Mutating a nanobody against a GIY-YIG domain protein

The target is a GIY-YIG domain-containing protein from the Patescibacteria group.

Target sequence: MFYIYILKSKKDNNLYIGSTNNLKRRFFEHNEGGVYSTKDRRPLVLIYYEAYKSESDARHREHNLKLRSKALAQLRKRIVDSLNFNPPSRKS

Starting nanobody, numbered sequentially: QVQLVESGGGLVQAGGSLRLSCAASGSTLSKYFVGWYRQAPGKQRDFLAVITDDGSTSYADSVKGRFTISRDNAKNTAYLQMNSLKVEDTAVYYCAAFTFERILYRYWGQGTQVTVSS

This is the structural model for those sequences.
Amino acid sequence: MFYIYILKSKKDNNLYIGSTNNLKRRFFEHNEGGVYSTKDRRPLVLIYYEAYKSESDARHREHNLKLRSKALAQLRKRIVDSLNFNPPSRKS
Amino acid sequence: QVQLVESGGGLVQAGGSLRLSCAASGSTLSKYFVGWYRQAPGKQRDFLAVITDDGSTSYADSVKGRFTISRDNAKNTAYLQMNSLKVEDTAVYYCAAFTFERILYRYWGQGTQVTVSS
Repeated sequence: MFYIYILKSKKDNNLYIGSTNNLKRRFFEHNEGGVYSTKDRRPLVLIYYEAYKSESDARHREHNLKLRSKALAQLRKRIVDSLNFNPPSRKS
Repeated sequence: QVQLVESGGGLVQAGGSLRLSCAASGSTLSKYFVGWYRQAPGKQRDFLAVITDDGSTSYADSVKGRFTISRDNAKNTAYLQMNSLKVEDTAVYYCAAFTFERILYRYWGQGTQVTVSS
């Protein structure tokens, strides 16, 4: 399976959209500082993902969400509670 | 609640090898990511390697090709095989367990000292 995913930065409250063939590993890598574009935006929370059988379908969806305001705007209407999710950084 | 105990640390000559173990109790390790970290005196704790609950791995650039993470779910234990050790690998080594769902919440072991002499 191929995934597109949306992370929310707890530091800046902005989104990050990406794609991967391994969601668990990639989400870990983002939060350990292994991804240049997000290393200074940690911690990151996974708020949404989609799974595709086809890599090309996943990449097409990622492209549309990044570059087409209507695609992202429609998605944001569907995931309002997820967009506002703010888990604590660490349980004591 | 999972509890972790590291072992296998010690004194080793540069160029040598060492295998660390991270034994878990209180829960089955197979449902957890396991990470290895190290901390030298006065420095921040550094990420070394992770194995996901589905067996995928990722390594820090500083150890890629020299260190190998693995797990044995039957023994409820994870391992770090360290080859071609250097003096700069001297540190306290920690394992951590966490889940995908709670990736920011880590259970830590007490650490094991690794000292590499020239």

All structures and binding effects described here are computed, not measured.

The first variant changes the binder's Asp54 to Ser, Ser58 to Ala and Tyr105 to Phe. Asp54 grazes the target's Asn22 and Lys24, Ser58 lies against Arg25 and hydrogen-bonds to Glu29, and Tyr105 rests on Arg90. The modeled complex suggests that these mutations loosen binding relative to the starting design, which remains the reference. Phe105 still rests on Arg90, but Ser54 makes no lasting contact and the binder's Thr52 leaves Lys24. Ala58 has no hydroxyl to offer Glu29, a plausible but unisolated cause.

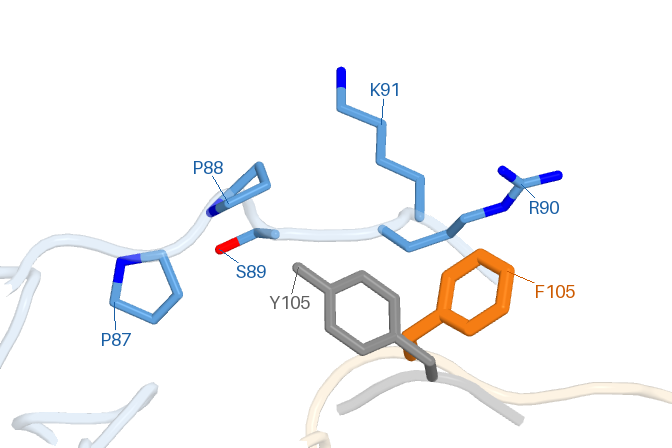
Tyr105 to Phe beside target Pro88, Ser89 and Arg90, with the old side chain gray, the new one orange and the target blue. These views use one predicted model apiece and draw its polar contacts as dashes; the discussion ignores those that don't recur across predictions.

The next variant combines Phe33 to Tyr, Phe100 to Asp and Arg106 to Tyr. Phe33 in CDR1 contacts the target's Lys24 and Phe28. In CDR3, Phe100 nestles against Leu23, Lys24, Phe27 and Leu46, while Arg106 forms a salt bridge with Glu32. Carrying these mutations, the binder is predicted to attach far less firmly. It cannot be placed reliably, so its contacts are unknown. Putting a carboxylate on a largely nonpolar patch and removing a salt bridge could each be costly.

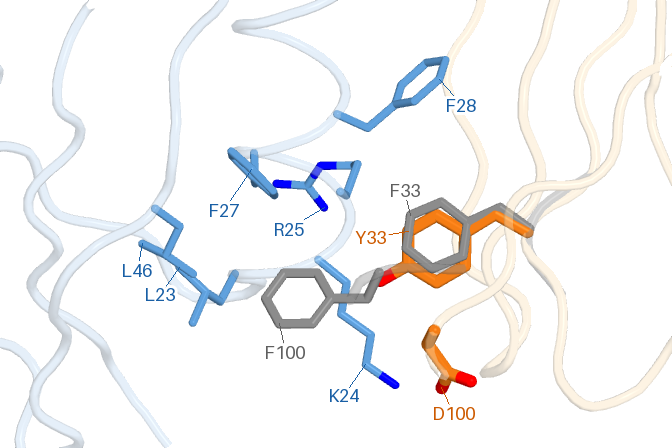
Phe100 to Asp and Phe33 to Tyr, overlaid on the reference pose near target Lys24, Phe27 and Phe28.

Val34 to Met alters a CDR1 residue with no lasting target contact. Predicted affinity is about the same as the reference's, and the mutation is not kept. Methionine also stays clear of the target, which probably explains the indifference.

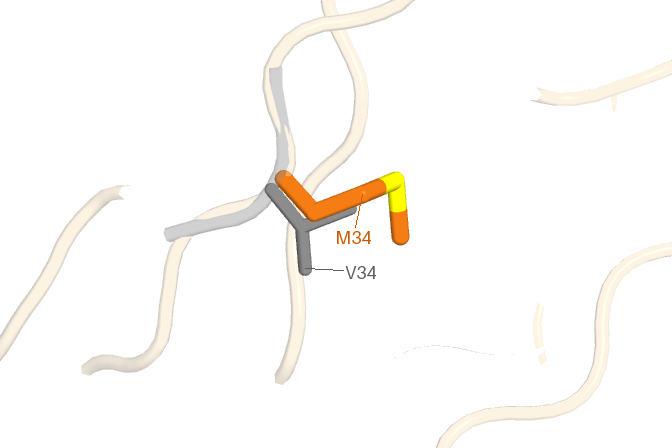
Val34 to Met, with no target residue near enough to draw.

Tyr105 to Glu replaces the CDR3 ring that rests on the target's Arg90. This mutation produces roughly equivalent predicted binding and is set aside. Glutamate keeps the contact and adds a salt bridge. An exposed ion pair may barely repay the cost of shedding water.

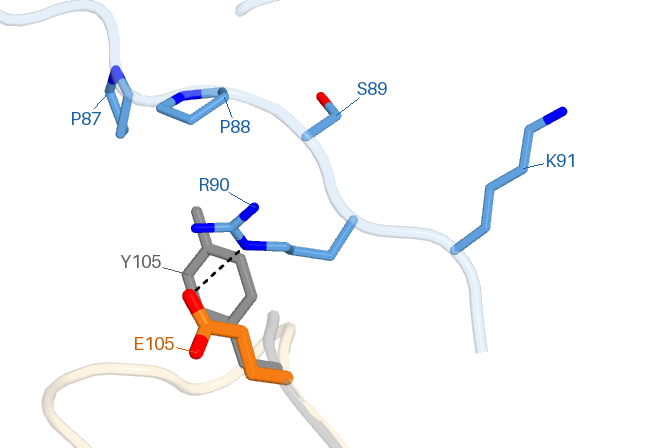
Tyr105 to Glu near target Ser89, Arg90 and Lys91.

Arg106 to Leu changes only the binder's partner for the target's Glu32. The model suggests that binding loosens greatly, and no dependable pose emerges. Leucine cannot pair with a carboxylate, so the salt bridge appears to be a main anchor of the reference.

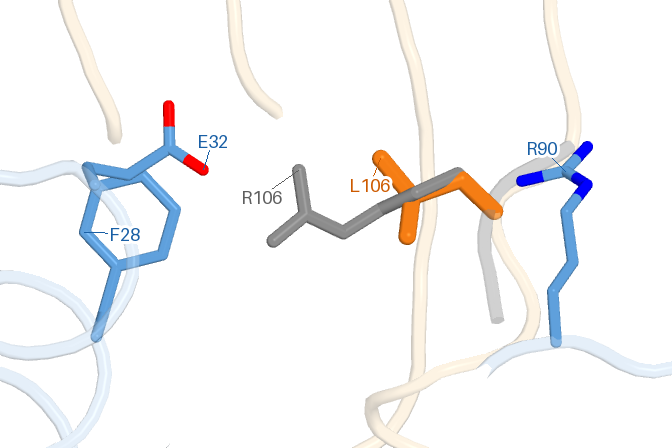
Arg106 to Leu, overlaid on the reference pose near target Phe28, Glu32 and Arg90.

Leu104 to Gln affects a CDR3 side chain lying against the target's Asn31 and Pro43. With glutamine, the binder is expected to attach about as firmly, and the reference stands. Gln104 instead meets Arg90, making a hydrogen bond that involves the backbone. One set of contacts seems to compensate for the other.

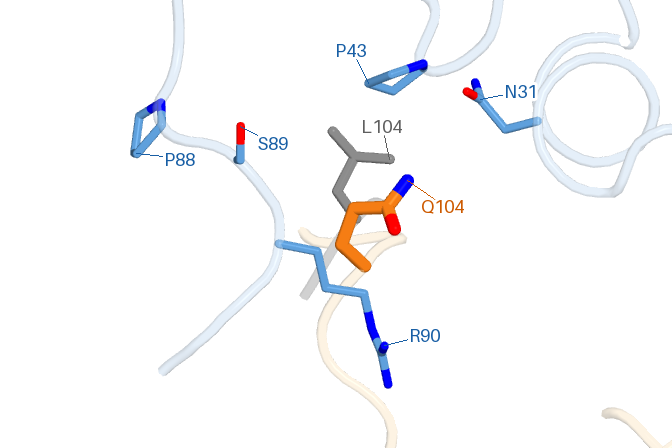
Leu104 to Gln among target Asn31, Pro43 and Arg90.

Another variant joins Asp54 to Tyr, Tyr105 to Phe and Arg106 to Ser. The original residues respectively brush the target's Asn22 and Lys24, rest on Arg90 and pair with Glu32. Predicted affinity decreases sharply, and the binder's placement is uncertain. Losing Arg106 could suffice, judging from the leucine variant, though the other mutations may contribute.

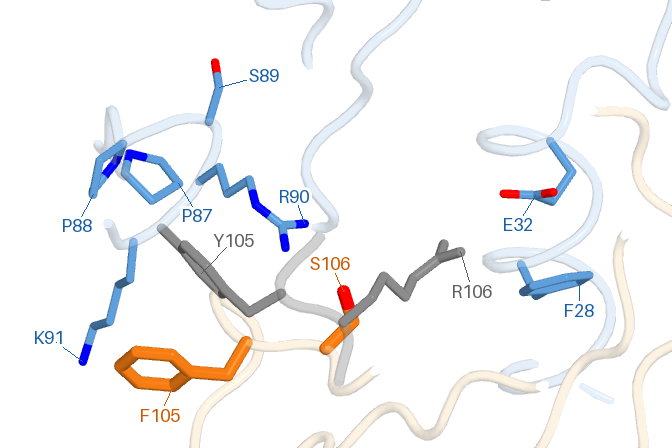
Tyr105 to Phe and Arg106 to Ser, overlaid on the reference pose near target Glu32 and Arg90.

Asp53 to Ser, Asp54 to Glu and Arg106 to Ile come next. Asp53 in CDR2 forms a salt bridge with the target's Lys24, Asp54 lies at the edge of contact, and Arg106 pairs with Glu32. Together the mutations produce much looser predicted binding, with no trustworthy pose. Neither serine nor isoleucine can sustain an ion pair, so the binder probably loses its hold at both Lys24 and Glu32.

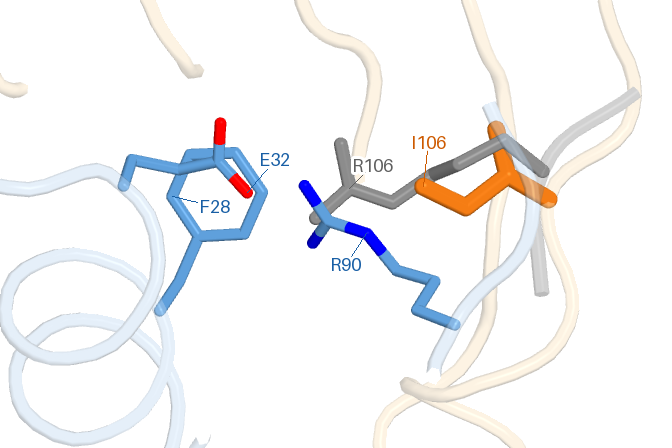
Arg106 to Ile near target Phe28, Glu32 and Arg90.

The following variant carries Phe33 to His, Ser56 to Thr and Ile103 to Val. Phe33 meets the target's Lys24 and Phe28, Ser56 skims Asn22 and Arg25, and Ile103 leans on Phe27 and Phe28. Modeling suggests that these mutations loosen binding severely, leaving the pose unresolved. Histidine is more polar than phenylalanine and valine is shorter than isoleucine, so together they may leave Phe28 poorly covered.

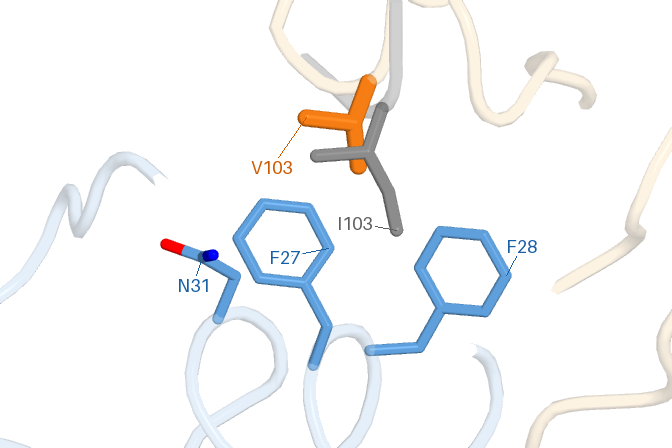
Ile103 to Val beside target Phe27, Phe28 and Asn31.

Val50 to Gly is then combined with Leu104 to Ser and Tyr105 to Met. Val50 in CDR2 touches the target's Phe28, Leu104 touches Asn31 and Pro43, and Tyr105 touches Arg90. This binder is predicted to attach much less firmly and has no convincing pose. Since positions 104 and 105 have each tolerated a substitution, suspicion falls on glycine, which could leave a cavity beside Phe28.

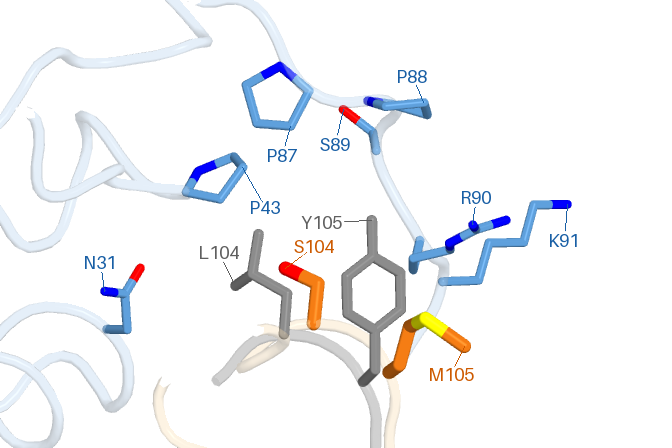
Leu104 to Ser and Tyr105 to Met near target Asn31, Pro43 and Arg90.

A further variant makes Phe33 to Trp, Ser56 to Asp and Leu104 to Arg. In the reference, Phe33 contacts the target's Lys24 and Phe28, Ser56 hardly reaches Asn22 and Arg25, and Leu104 lies on Asn31 and Pro43. Predicted affinity increases, and this variant becomes the reference. The larger Trp33 ring spans Lys24, Arg25 and Phe28. Asp56 hydrogen-bonds to Asn22 and forms a salt bridge with Arg25, while Arg104 has no persistent contact.

The binder also shifts. Its Thr52 and Asp53 leave Lys24, but framework Phe47 reaches the target's Gly34, and framework Asp61 hydrogen-bonds to the backbone of Gly34 and Tyr36. The gain may come from the fuller grip on Arg25, the new framework contacts, or both.

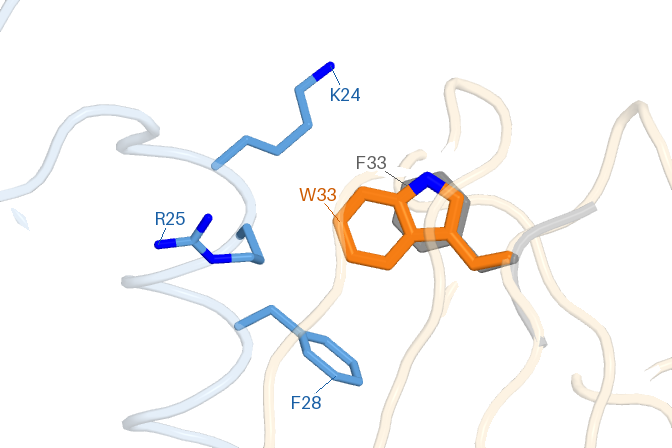
Phe33 to Trp beside target Lys24, Arg25 and Phe28, with the earlier binder overlaid on the variant's pose.

Thr57 to Pro alters a CDR2 residue that only grazes the target's Arg25. It produces tighter predicted binding and is carried into the reference. The contacts do not explain this: proline also just grazes Arg25, and the binder's Lys64 approaches the similarly charged Arg26 of the target. Proline may stiffen the backbone between the contact residues Asp56 and Ser58.

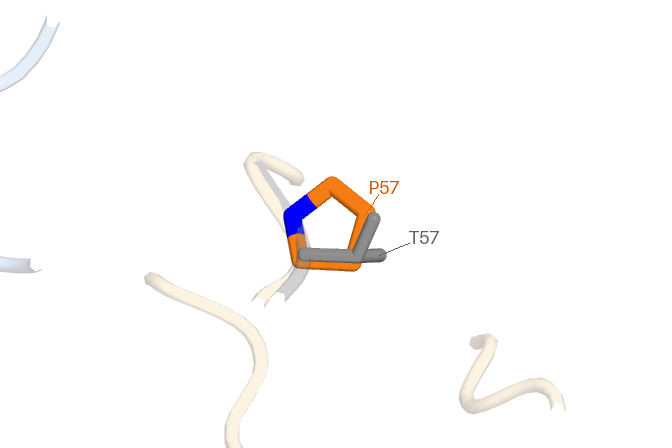
Thr57 to Pro, with no target residue near enough to draw.

Val34 to Met and Tyr105 to Phe now return alongside Tyr59 to Pro. Tyr59 in CDR2 brushes the target's Glu29 and Gly34, whereas Val34 and, by now, Tyr105 make no regular contact. The modeled complex suggests that the combination tightens binding, and all three mutations join the reference. None of the new side chains holds the target. However, the binder's Asp61 gains contact with Val35, and its Ser62 with Tyr36. The like-charge approaches of Asp61 to Glu29 and Lys64 to Arg26 disappear. Nearby Pro59 may reseat this stretch, although its effect is not isolated.

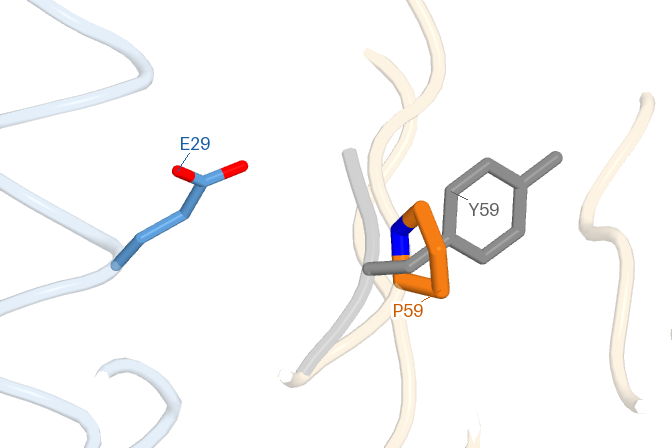
Tyr59 to Pro beside target Glu29.

Asp56 to Ile replaces the residue that bonds to the target's Asn22 and Arg25. Carrying isoleucine, the binder is expected to attach less firmly, so aspartate stays. Ile56 still lies against Arg25 but forms neither the hydrogen bond nor the salt bridge, which implies that these polar interactions matter beyond simple packing.

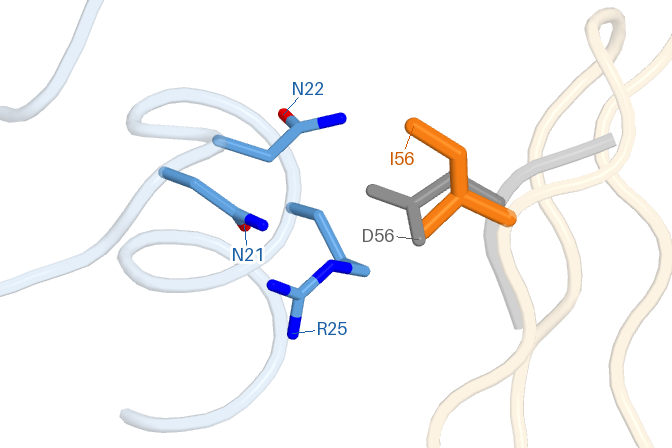
Asp56 to Ile near target Asn21, Asn22 and Arg25.

Another variant changes Phe100 to Trp, Ile103 to Phe and Arg106 to Ile in CDR3. These residues currently contact the target's Lys24, Phe28 and Glu32, respectively. Predicted affinity decreases, and the reference is unchanged. Trp100 reaches both Lys24 and Phe28, but Phe103 and Ile106 lose steady contact, probably outweighing that gain. Unlike earlier variants lacking Arg106, this one keeps a defined pose, perhaps because the CDR2 and framework contacts now give more support.

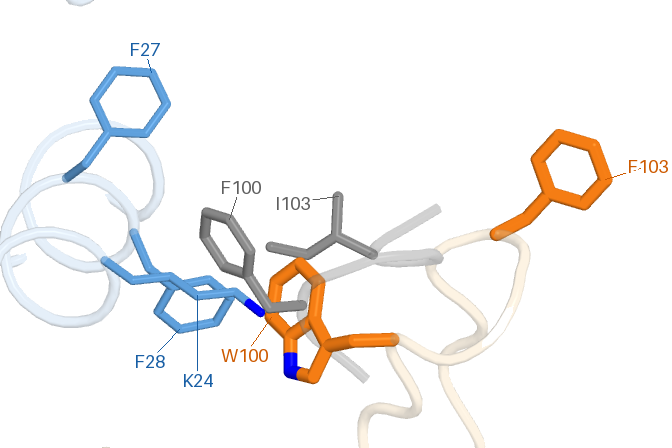
Phe100 to Trp and Ile103 to Phe near target Lys24, Phe27 and Phe28.

Ser58 to Pro is combined with Phe98 to Ser and Ile103 to Lys. Ser58 touches the target's Arg25 and hydrogen-bonds to Glu29, while Phe98 and Ile103 both press on Phe28. The mutations produce far looser predicted binding than the reference, with no reliable pose. Proline lacks the hydroxyl for Glu29, and a small polar residue and a charged one are probably poor partners for the Phe28 ring.

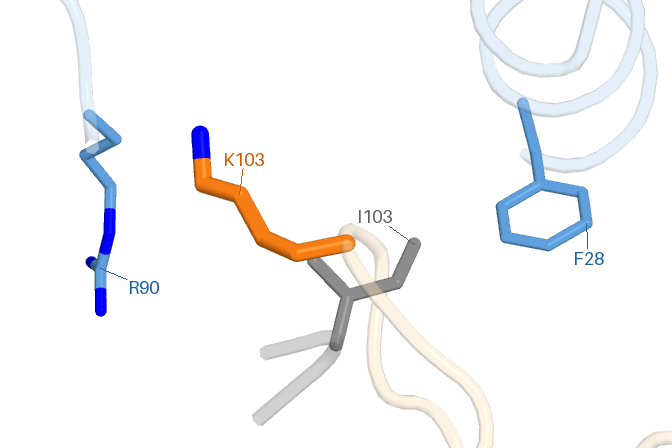
Ile103 to Lys near target Phe28 and Arg90.

The best design therefore carries Phe33 to Trp, Val34 to Met, Ser56 to Asp, Thr57 to Pro, Tyr59 to Pro, Leu104 to Arg and Tyr105 to Phe. It is predicted to bind far better than the starting nanobody, with a confidently modeled interface.

Its sequence is: QVQLVESGGGLVQAGGSLRLSCAASGSTLSKYWMGWYRQAPGKQRDFLAVITDDGDPSPADSVKGRFTISRDNAKNTAYLQMNSLKVEDTAVYYCAAFTFERIRFRYWGQGTQVTVSS

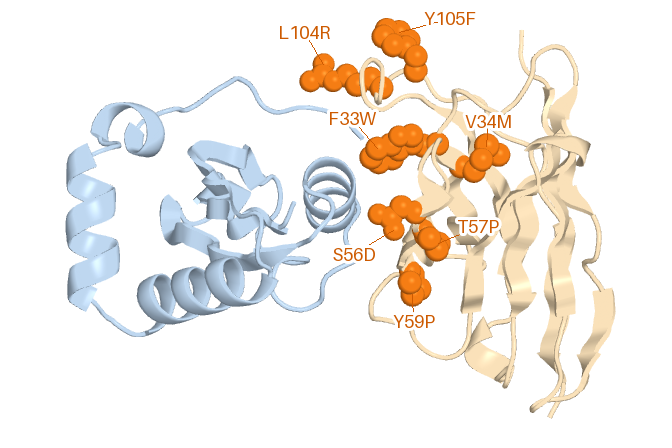
The final complex, with the target pale blue, the binder pale orange and side chains that differ from the start as orange spheres.

Against this target, the predictions favor a nonpolar cluster around the helical residue Phe28, supplied by the binder's Trp33, Phe47, Val50, Phe98 and Ile103, with Phe100 on neighboring Lys24. They favor matched polar partners around that cluster: Arg106 and Tyr37 for the target's Glu32, a hydroxyl at position 58 for Glu29, and a carboxylate at position 56 for Asn22 and Arg25. Framework residues 60 to 62 extend the interface onto the target loop from Gly34 to Tyr36. Proline is favored at position 57 and accommodated at 59. Positions 34, 104 and 105 are more permissive, and added bonds to the target's Arg90 bring no clear predicted gain. The changes to avoid are removing the charge at 56 or 106 and, on the evidence of combined mutations only, losing the hydroxyl at 58 or putting smaller or charged side chains against Phe28.